# Reshaping an antibody Fv against a Natronococcus dehydrogenase

Our target is a dehydrogenase from Natronococcus: MTVIARFEVIPVRDGSLSDDIAQAIEALDEFDVSYELTATDTVIEADDVDEVFDAVQAAHSTVESDRIVTSLEIDDYQSREQGADDRVESVASVLGREPKRDR

Our starting Fv, numbered sequentially along each chain: VH: QVQLVQSGAEVKKPGSSVKVSCKASGGIFSNYVISWVRQAPGQGLEWMGGIMVALGVTNYAQKFQGRVTITADESTSTAYMELSSLRSEDTAVYYCARNDIVVLPLDHALDVWGQGTLVTVSS VL: AIRMTQSPSSVSASVGDRVTITCRASQGIIDKLAWYQQKPGRAPKLLISTASLLQSGVPSRFSGGGSGRGFTLTISSLQLEDFATYYCQQTYELPWTFGQGTKVEIK

Backbone model:
Amino acid sequence: MTVIARFEVIPVRDGSLSDDIAQAIEALDEFDVSYELTATDTVIEADDVDEVFDAVQAAHSTVESDRIVTSLEIDDYQSREQGADDRVESVASVLGREPKRDR
Amino acid sequence: QVQLVQSGAEVKKPGSSVKVSCKASGGIFSNYVISWVRQAPGQGLEWMGGIMVALGVTNYAQKFQGRVTITADESTSTAYMELSSLRSEDTAVYYCARNDIVVLPLDHALDVWGQGTLVTVSS
Amino acid sequence: AIRMTQSPSSVSASVGDRVTITCRASQGIIDKLAWYQQKPGRAPKLLISTASLLQSGVPSRFSGGGSGRGFTLTISSLQLEDFATYYCQQTYELPWTFGQGTKVEIK
Repeated sequence: MTVIARFEVIPVRDGSLSDDIAQAIEALDEFDVSYELTATDTVIEADDVDEVFDAVQAAHSTVESDRIVTSLEIDDYQSREQGADDRVESVASVLGREPKRDR
Repeated sequence: QVQLVQSGAEVKKPGSSVKVSCKASGGIFSNYVISWVRQAPGQGLEWMGGIMVALGVTNYAQKFQGRVTITADESTSTAYMELSSLRSEDTAVYYCARNDIVVLPLDHALDVWGQGTLVTVSS
Repeated sequence: AIRMTQSPSSVSASVGDRVTITCRASQGIIDKLAWYQQKPGRAPKLLISTASLLQSGVPSRFSGGGSGRGFTLTISSLQLEDFATYYCQQTYELPWTFGQGTKVEIK
């Protein structure tokens, strides 16, 4: 399992948000992700980061409110790489570097 | 103004249980995450657990798992923390504190605290 | 659980001094850090969230900085009411954990 995420979807309004939040969390069931609801956010685990984005988009879309704030933090580990302890190598391995000569 | 008002000080014998209440006012209780944090005399702050009131979801620190129960009663806007099998080292001030899930930016910081409840465990 | 280490454990200072408190996390926590002030016999008071976001009603002499593992709280010109104990807390993952505290005392 290489991708862990944390998300919240919050309708910003007066009154109880329980049903909106519960429906948003239930939307995750349609995707190839594992999740655990915590007291502060929802933790998602998936093999594919695309599944995380799709699941969170679906969750966000279930909420009908004038204003919705969704936060998503994705931790896409290159787990088991020896460079996990080397911050420079970790940054370089995310996207690689653009060729400097083509600028 | 948002307030959290806790029940009064208690003196308990070892092996008994204590249940501390935390009544919220001035806001929407169902939007709170209520945490319980204790502080032994002369010591630092220790998070015990919390509850997302909206969905009733709880998490507990491993140290207290099996001894602590956190609940919320939306009809009275009151959270409770019950600690069982009390020992002398459980003597502490017990705080409730909240995060409001609709207050932006979305963070989990504890912006309102109760006044604290002293629980003394002695023979 | 994520361990939070504060330094120094205490500092003696005079009114007007600049005081800096350091908090270090056992792993990266991005900017998910809060600072609290606690006076004797009172509940903690939130000063800063997300490492640097000053809470409403907190004097501008308080500032926070850092990210990743290392964080600071700075009081630019210490006032009498600032003599207290300060705690950092990570808000990155449960269980929440606090630093051991830093006591700021009158010199």

Every structure and outcome here is a computer prediction, not a measurement.

## Step 1: Heavy-chain M52G

We begin in CDR-H2, where heavy-chain M52 packs against target I21 and A39, and make the replacement M52G. Predicted affinity increases over the starting design, so this becomes our baseline.

Glycine only grazes A39, but CDR-H1 gains hydrogen bonds: heavy-chain S30 to target S16, and N31 to the backbone of target G15 and L17. Removing bulk probably lets that loop settle, outweighing some lost packing.

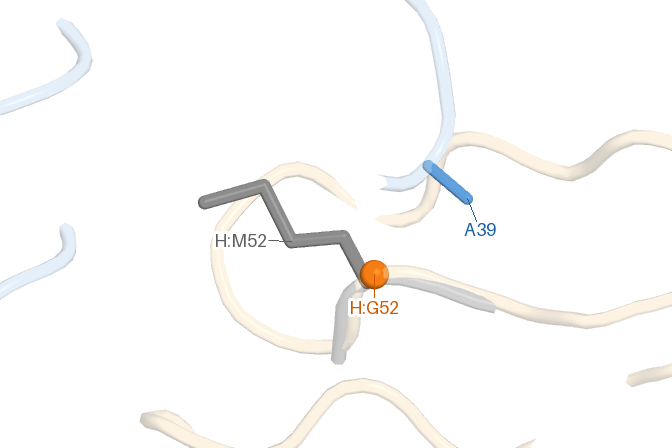
Heavy-chain M52G near target A39, with the old side chain gray, the new one orange and the target blue. Dashes in these pictures mark polar contacts in a single prediction; the text follows the consensus of the predictions, so the two can differ.

## Step 2: Heavy-chain N31F and G52Y

Now take heavy-chain N31, with its bonds to the target backbone, and G52, beside target A39, and make both aromatic: N31F and G52Y. The modelled interface is plausibly less stable, and the baseline stays.

F31 packs on target I10, V12 and L17, and Y52 forms a backbone bond with A39. But the pose shifts and those CDR-H1 hydrogen bonds disappear. The added packing apparently cannot repay them.

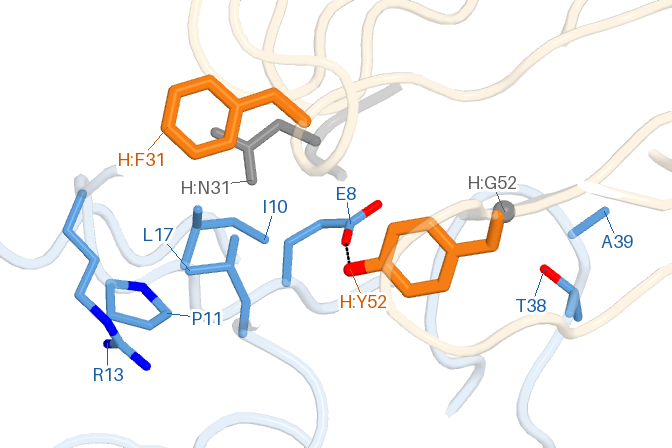
Heavy-chain N31F and G52Y near target I10, L17 and A39.

## Step 3: Heavy-chain S30L and H108S

Heavy-chain S30 hydrogen-bonds to target S16, while H108, in CDR-H3, bonds to target E8 and packs on T40. We try S30L and H108S. Computationally, this binder compares unfavorably with the baseline and is set aside.

Leucine rests on S16 without bonding, and the short serine leaves E8 unpartnered. The pose moves and heavy-chain N31 lets go too. Lost polar contacts are the likely cost.

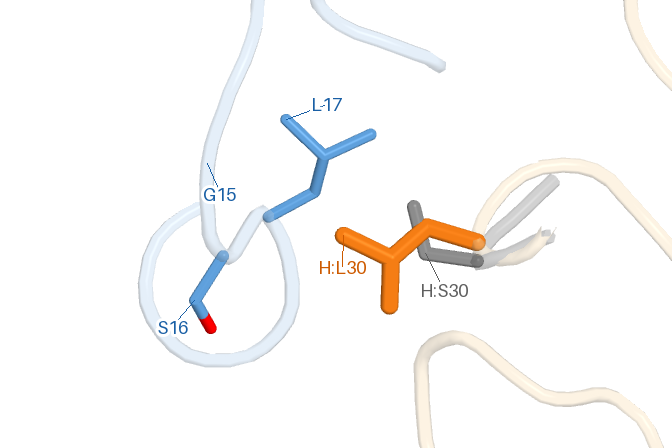
Heavy-chain S30L near target G15, S16 and L17.

## Step 4: Heavy-chain I28S and N31F

Here N31F, again replacing the asparagine bonded to the target backbone, comes with I28S, at a heavy-chain position that packs on target G15 and S16. Together they compromise predicted affinity, and we keep neither.

S28 makes no lasting contact, and F31 repeats its hydrophobic packing in a shifted pose. This loop seems to prefer a polar partner, though phenylalanine is never tested alone.

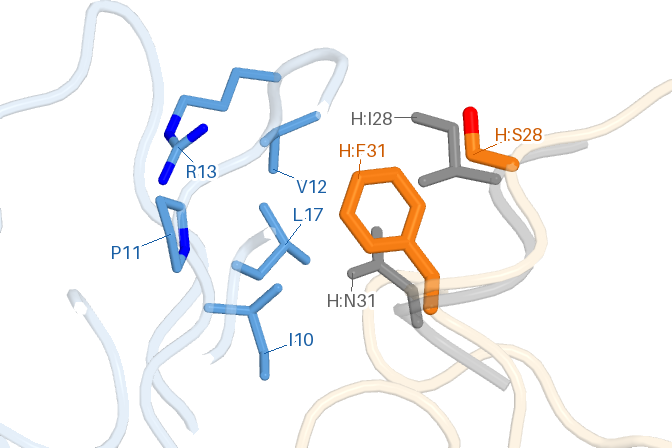
Heavy-chain I28S and N31F near target I10, V12 and L17.

## Step 5: Heavy-chain N59W and light-chain Y92M

Heavy-chain N59, in CDR-H2, packs on target T38 and bonds to the A39 backbone. Light-chain Y92, in CDR-L3, bonds to target R6 and E73. Following N59W and Y92M, predicted affinity falls sharply below the baseline, which stands.

Tryptophan reaches target L95, G96 and R97 but forfeits the A39 bond. Methionine keeps the backbone bond to R6 and loses E73. A backbone group left unpaired at A39 may explain part of the drop.

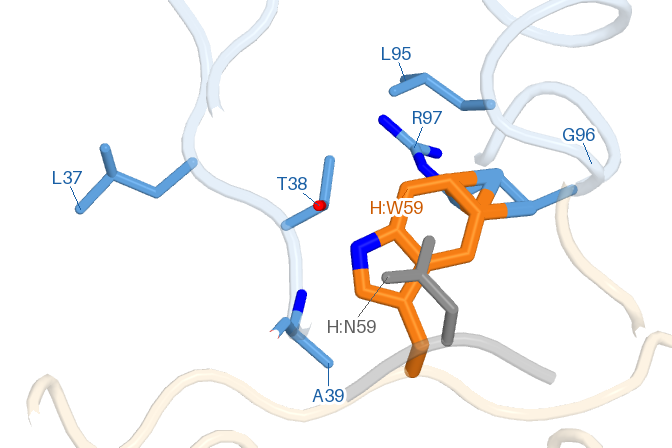
Heavy-chain N59W near target T38, A39, L95 and R97.

## Step 6: Heavy-chain N59L and L104I

We return to heavy-chain N59, the partner of target T38 and A39, with N59L, and add L104I, where CDR-H3 packs on target V69. The modelled interface is plausibly much less stable, so both are dropped.

Leucine resembles asparagine in size and still touches T38, but its side chain cannot hydrogen-bond. Isoleucine, branching nearer the backbone, loses V69, and the pose shifts. Both chemistry and shape may be at work.

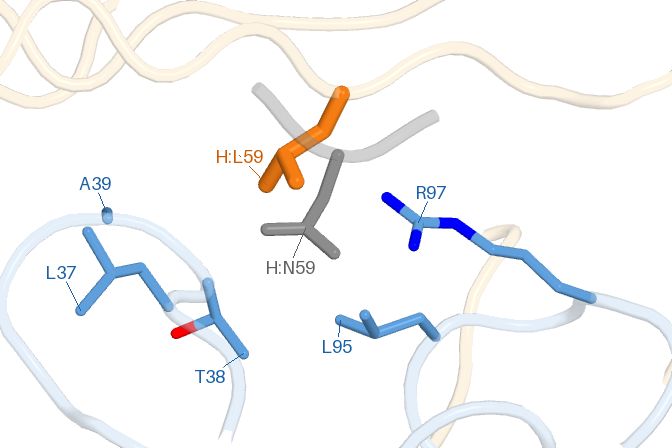
Heavy-chain N59L near target L37, T38 and A39.

## Step 7: Heavy-chain V33F and light-chain E93F

Heavy-chain V33 sits against target A39 and T40, and light-chain E93 now just brushes target R6. We make V33F and E93F. Computationally, this binder falls far short of the baseline, and we leave it behind.

F33 holds the same partners, and F93 packs on target R6 and V94. Yet the pose moves, and heavy-chain S30 and N31 lose their bonds. One or both rings may be wedging the Fv out of position.

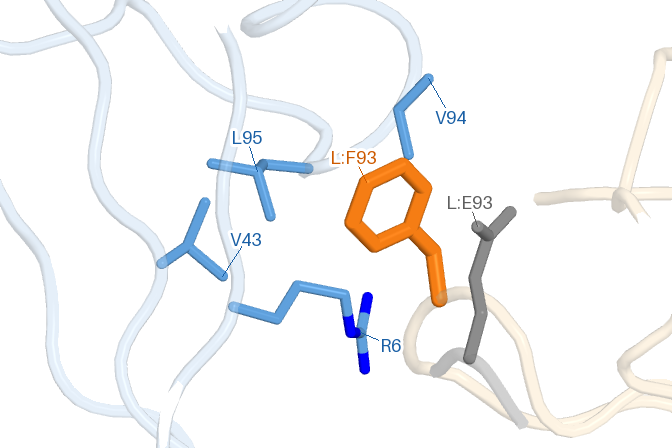
Light-chain E93F near target R6, V43, V94 and L95.

## Step 8: Heavy-chain T58I and L104G

Heavy-chain T58, in CDR-H2, has no regular contact with the target, while L104 leans on target V69. Introducing T58I and L104G weakens predicted affinity, so the baseline holds.

Neither new residue engages the target. In the shifted pose, heavy-chain L106 slides from target I10 toward S71 and E73. The leucine at 104 may have been helping to seat CDR-H3.

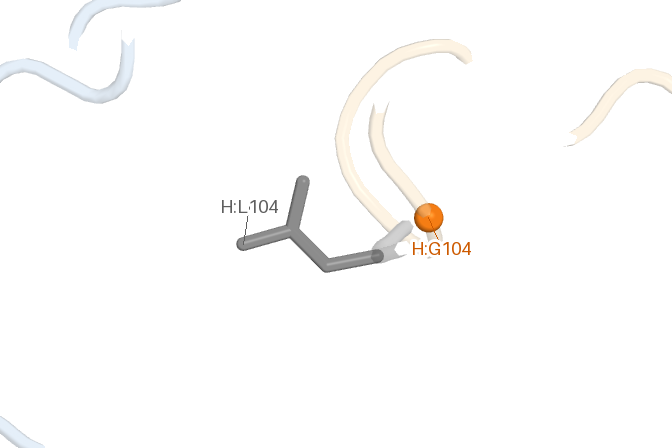
Heavy-chain L104G, with no target residue close enough to draw.

## Step 9: Heavy-chain H108K and light-chain Y92S

Recall that heavy-chain H108 contacts target E8 and T40, and light-chain Y92 contacts target R6 and E73. With H108K and Y92S, predicted affinity rises above the baseline, and we carry both forward.

Lysine forms salt bridges with target E8 and D41 while still packing on T40. Serine gives up the tyrosine's bonds, and light-chain L94 comes to rest on T40. A long, positive side chain should suit this acidic patch, but we cannot divide the credit between the replacements.

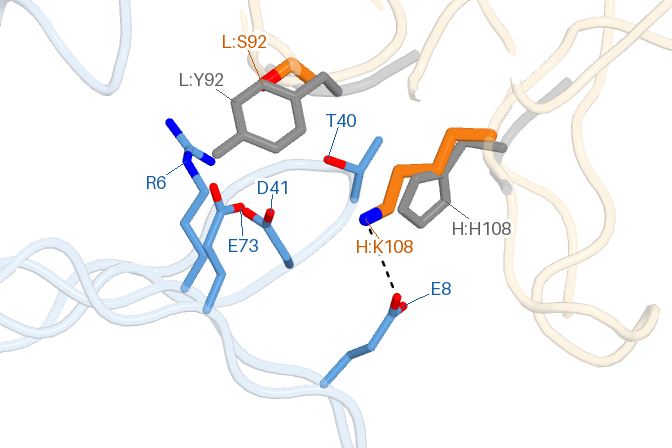
Heavy-chain H108K and light-chain Y92S near target R6, E8, D41 and E73.

## Step 10: Heavy-chain G52P and L104Q

Heavy-chain G52 lies just within reach of target A39, and L104 now packs on target V12 and V69. After G52P and L104Q, the modelled interface is plausibly less stable, and we retain neither.

Proline packs on A39, but polar glutamine finds no partner, and heavy-chain S30 and N31 lose their hydrogen bonds. Refilling position 52 may undo the fit that glycine allowed, with lost hydrophobic contact adding to the cost.

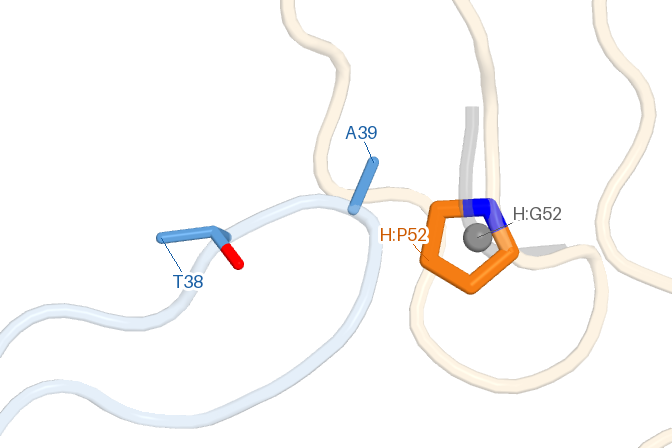
Heavy-chain G52P near target T38 and A39.

## Step 11: Heavy-chain I51V and N59H

Staying in CDR-H2, heavy-chain I51 skims target A39, while N59 bonds to its backbone and packs on T38. We try I51V and N59H. Computationally, the binder compares unfavorably with the baseline, which remains in place.

Valine behaves much as isoleucine did. Histidine, though polar, loses both contacts and only brushes target L95. This suggests that the site needs asparagine's particular geometry.

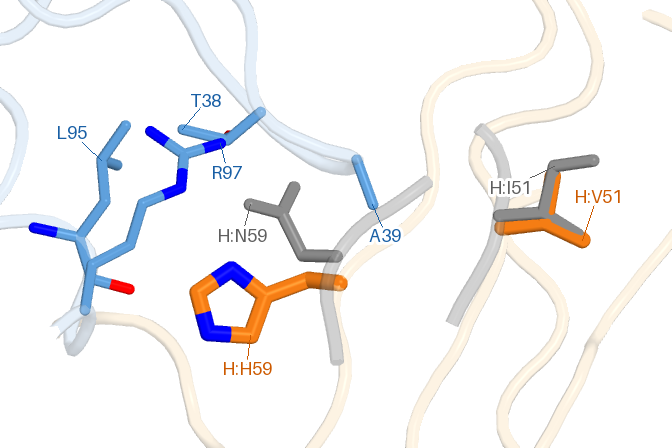
Heavy-chain I51V and N59H near target T38, A39 and L95.

## Step 12: Light-chain K32R and E93S

Light-chain K32, in CDR-L1, forms a salt bridge with target E73, and E93 has only glancing contact with target R6. Introducing K32R and E93S improves predicted affinity, giving us a new baseline.

Arginine keeps the bridge, and serine stays clear of the target. Heavy-chain P105 gains packing on target V69, while a few contacts lapse elsewhere. The contacts do not readily explain the gain. Perhaps arginine pairs better with E73, or shedding a negative charge helps near an acidic surface.

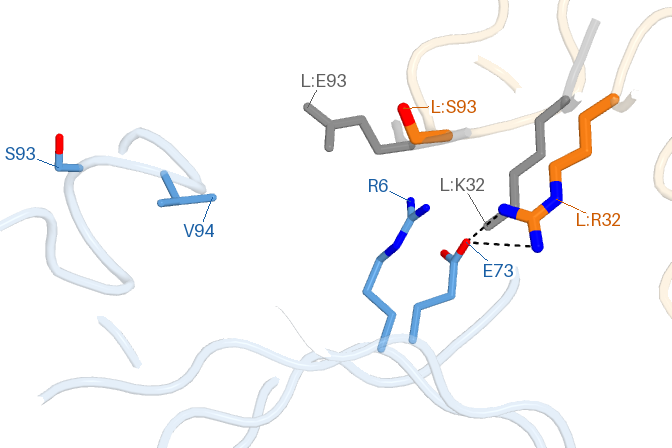
Light-chain K32R and E93S near target R6 and E73.

## Step 13: Heavy-chain L106Y and light-chain S93Q

Heavy-chain L106, in CDR-H3, spans the target strand residues I10, V69 and S71, whereas light-chain S93 has no stable partner. Following L106Y and S93Q, predicted affinity decreases, and the baseline is unchanged.

Glutamine gains a hydrogen bond to target R6, but tyrosine keeps only V69. A flat ring probably fits this patch less well than branched leucine.

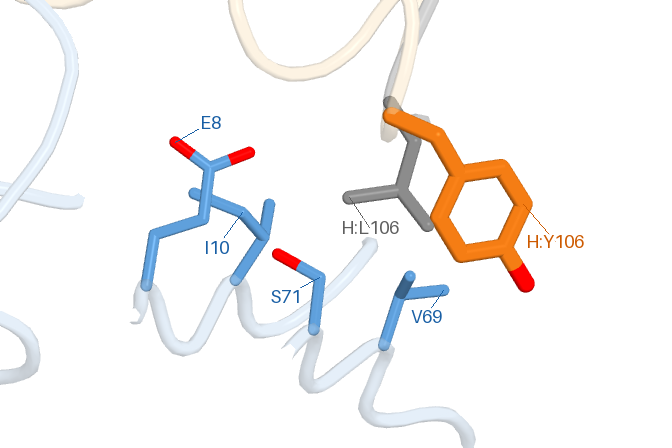
Heavy-chain L106Y near target E8, I10, V69 and S71.

## Step 14: Light-chain S93R

Now we change only light-chain S93, which stands clear of the target, making S93R. The modelled interface is plausibly as stable as before, so we stay with serine.

Arginine forms a salt bridge with target E73, but also packs against the positively charged R6. Attraction and repulsion may roughly cancel.

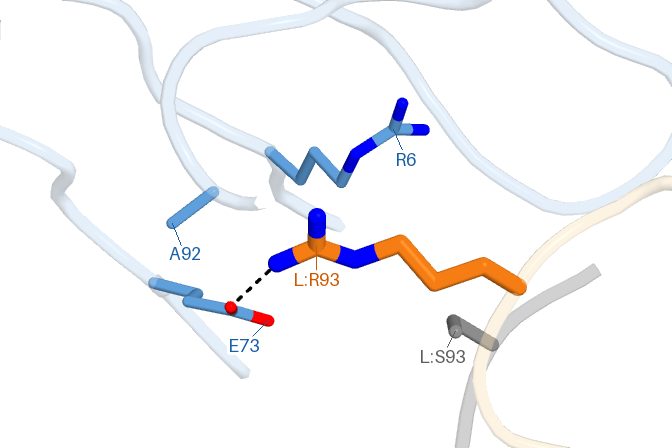
Light-chain S93R near target R6, E73 and A92.

## Step 15: Heavy-chain G52P and V57F

Heavy-chain V57, in CDR-H2, packs along target L37, T38 and A39, and G52 grazes A39. We combine G52P with V57F. Computationally, this binder compares very unfavorably with the baseline, and both replacements are discarded.

Proline again packs on A39, while phenylalanine retains only L37. Heavy-chain N31 also loses its bond to target L17. The likely lesson is that this stretch has little room for extra bulk.

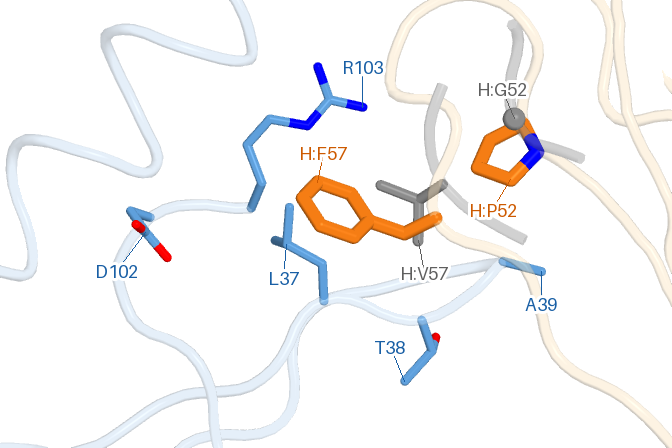
Heavy-chain G52P and V57F near target L37, T38 and A39.

## What this target wants from a binder

The best design is the one from step 12, carrying heavy-chain M52G and H108K with light-chain K32R, Y92S and E93S. It is predicted to bind far better than the start, through a confidently modelled interface.

Here is its sequence: VH: QVQLVQSGAEVKKPGSSVKVSCKASGGIFSNYVISWVRQAPGQGLEWMGGIGVALGVTNYAQKFQGRVTITADESTSTAYMELSSLRSEDTAVYYCARNDIVVLPLDKALDVWGQGTLVTVSS VL: AIRMTQSPSSVSASVGDRVTITCRASQGIIDRLAWYQQKPGRAPKLLISTASLLQSGVPSRFSGGGSGRGFTLTISSLQLEDFATYYCQQTSSLPWTFGQGTKVEIK

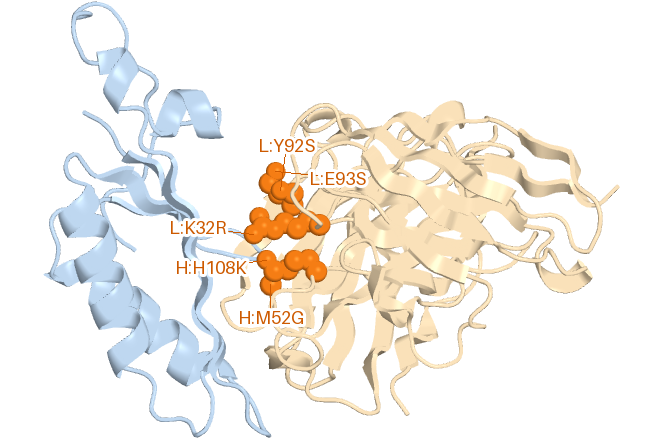
The final complex, with the target pale blue, the binder pale orange and side chains that differ from the start as orange spheres.

The predictions favor small polar side chains along the target's loops: heavy-chain S30 for target S16, N31 for the G15 and L17 backbone, and N59 for the A39 backbone. They favor glycine at heavy-chain 52, the only improvement traced to a single replacement.

For packing, they favor aliphatic side chains: heavy-chain I28 on target G15 and S16, V33 on T40, V57 along L37 to A39, and L106 across I10, V69 and S71. Every design replacing heavy-chain L104 fares worse, although it is not among the final contacts. Heavy-chain L55, I101 and V102 cover the target helix, and light-chain L94 and W96 flank T40, but these go untested.

Opposite the target's acidic strand residues, the predictions favor positive charges: heavy-chain K108 for E8 and light-chain R32 for E73. Small serines suffice at light-chain 92 and 93.

Most of this evidence comes from paired replacements, so hold it loosely. Still, the predictions argue against crowding CDR-H1 and CDR-H2 with aromatic rings, and against trading hydrogen bonds to the target's backbone for extra hydrophobic contact.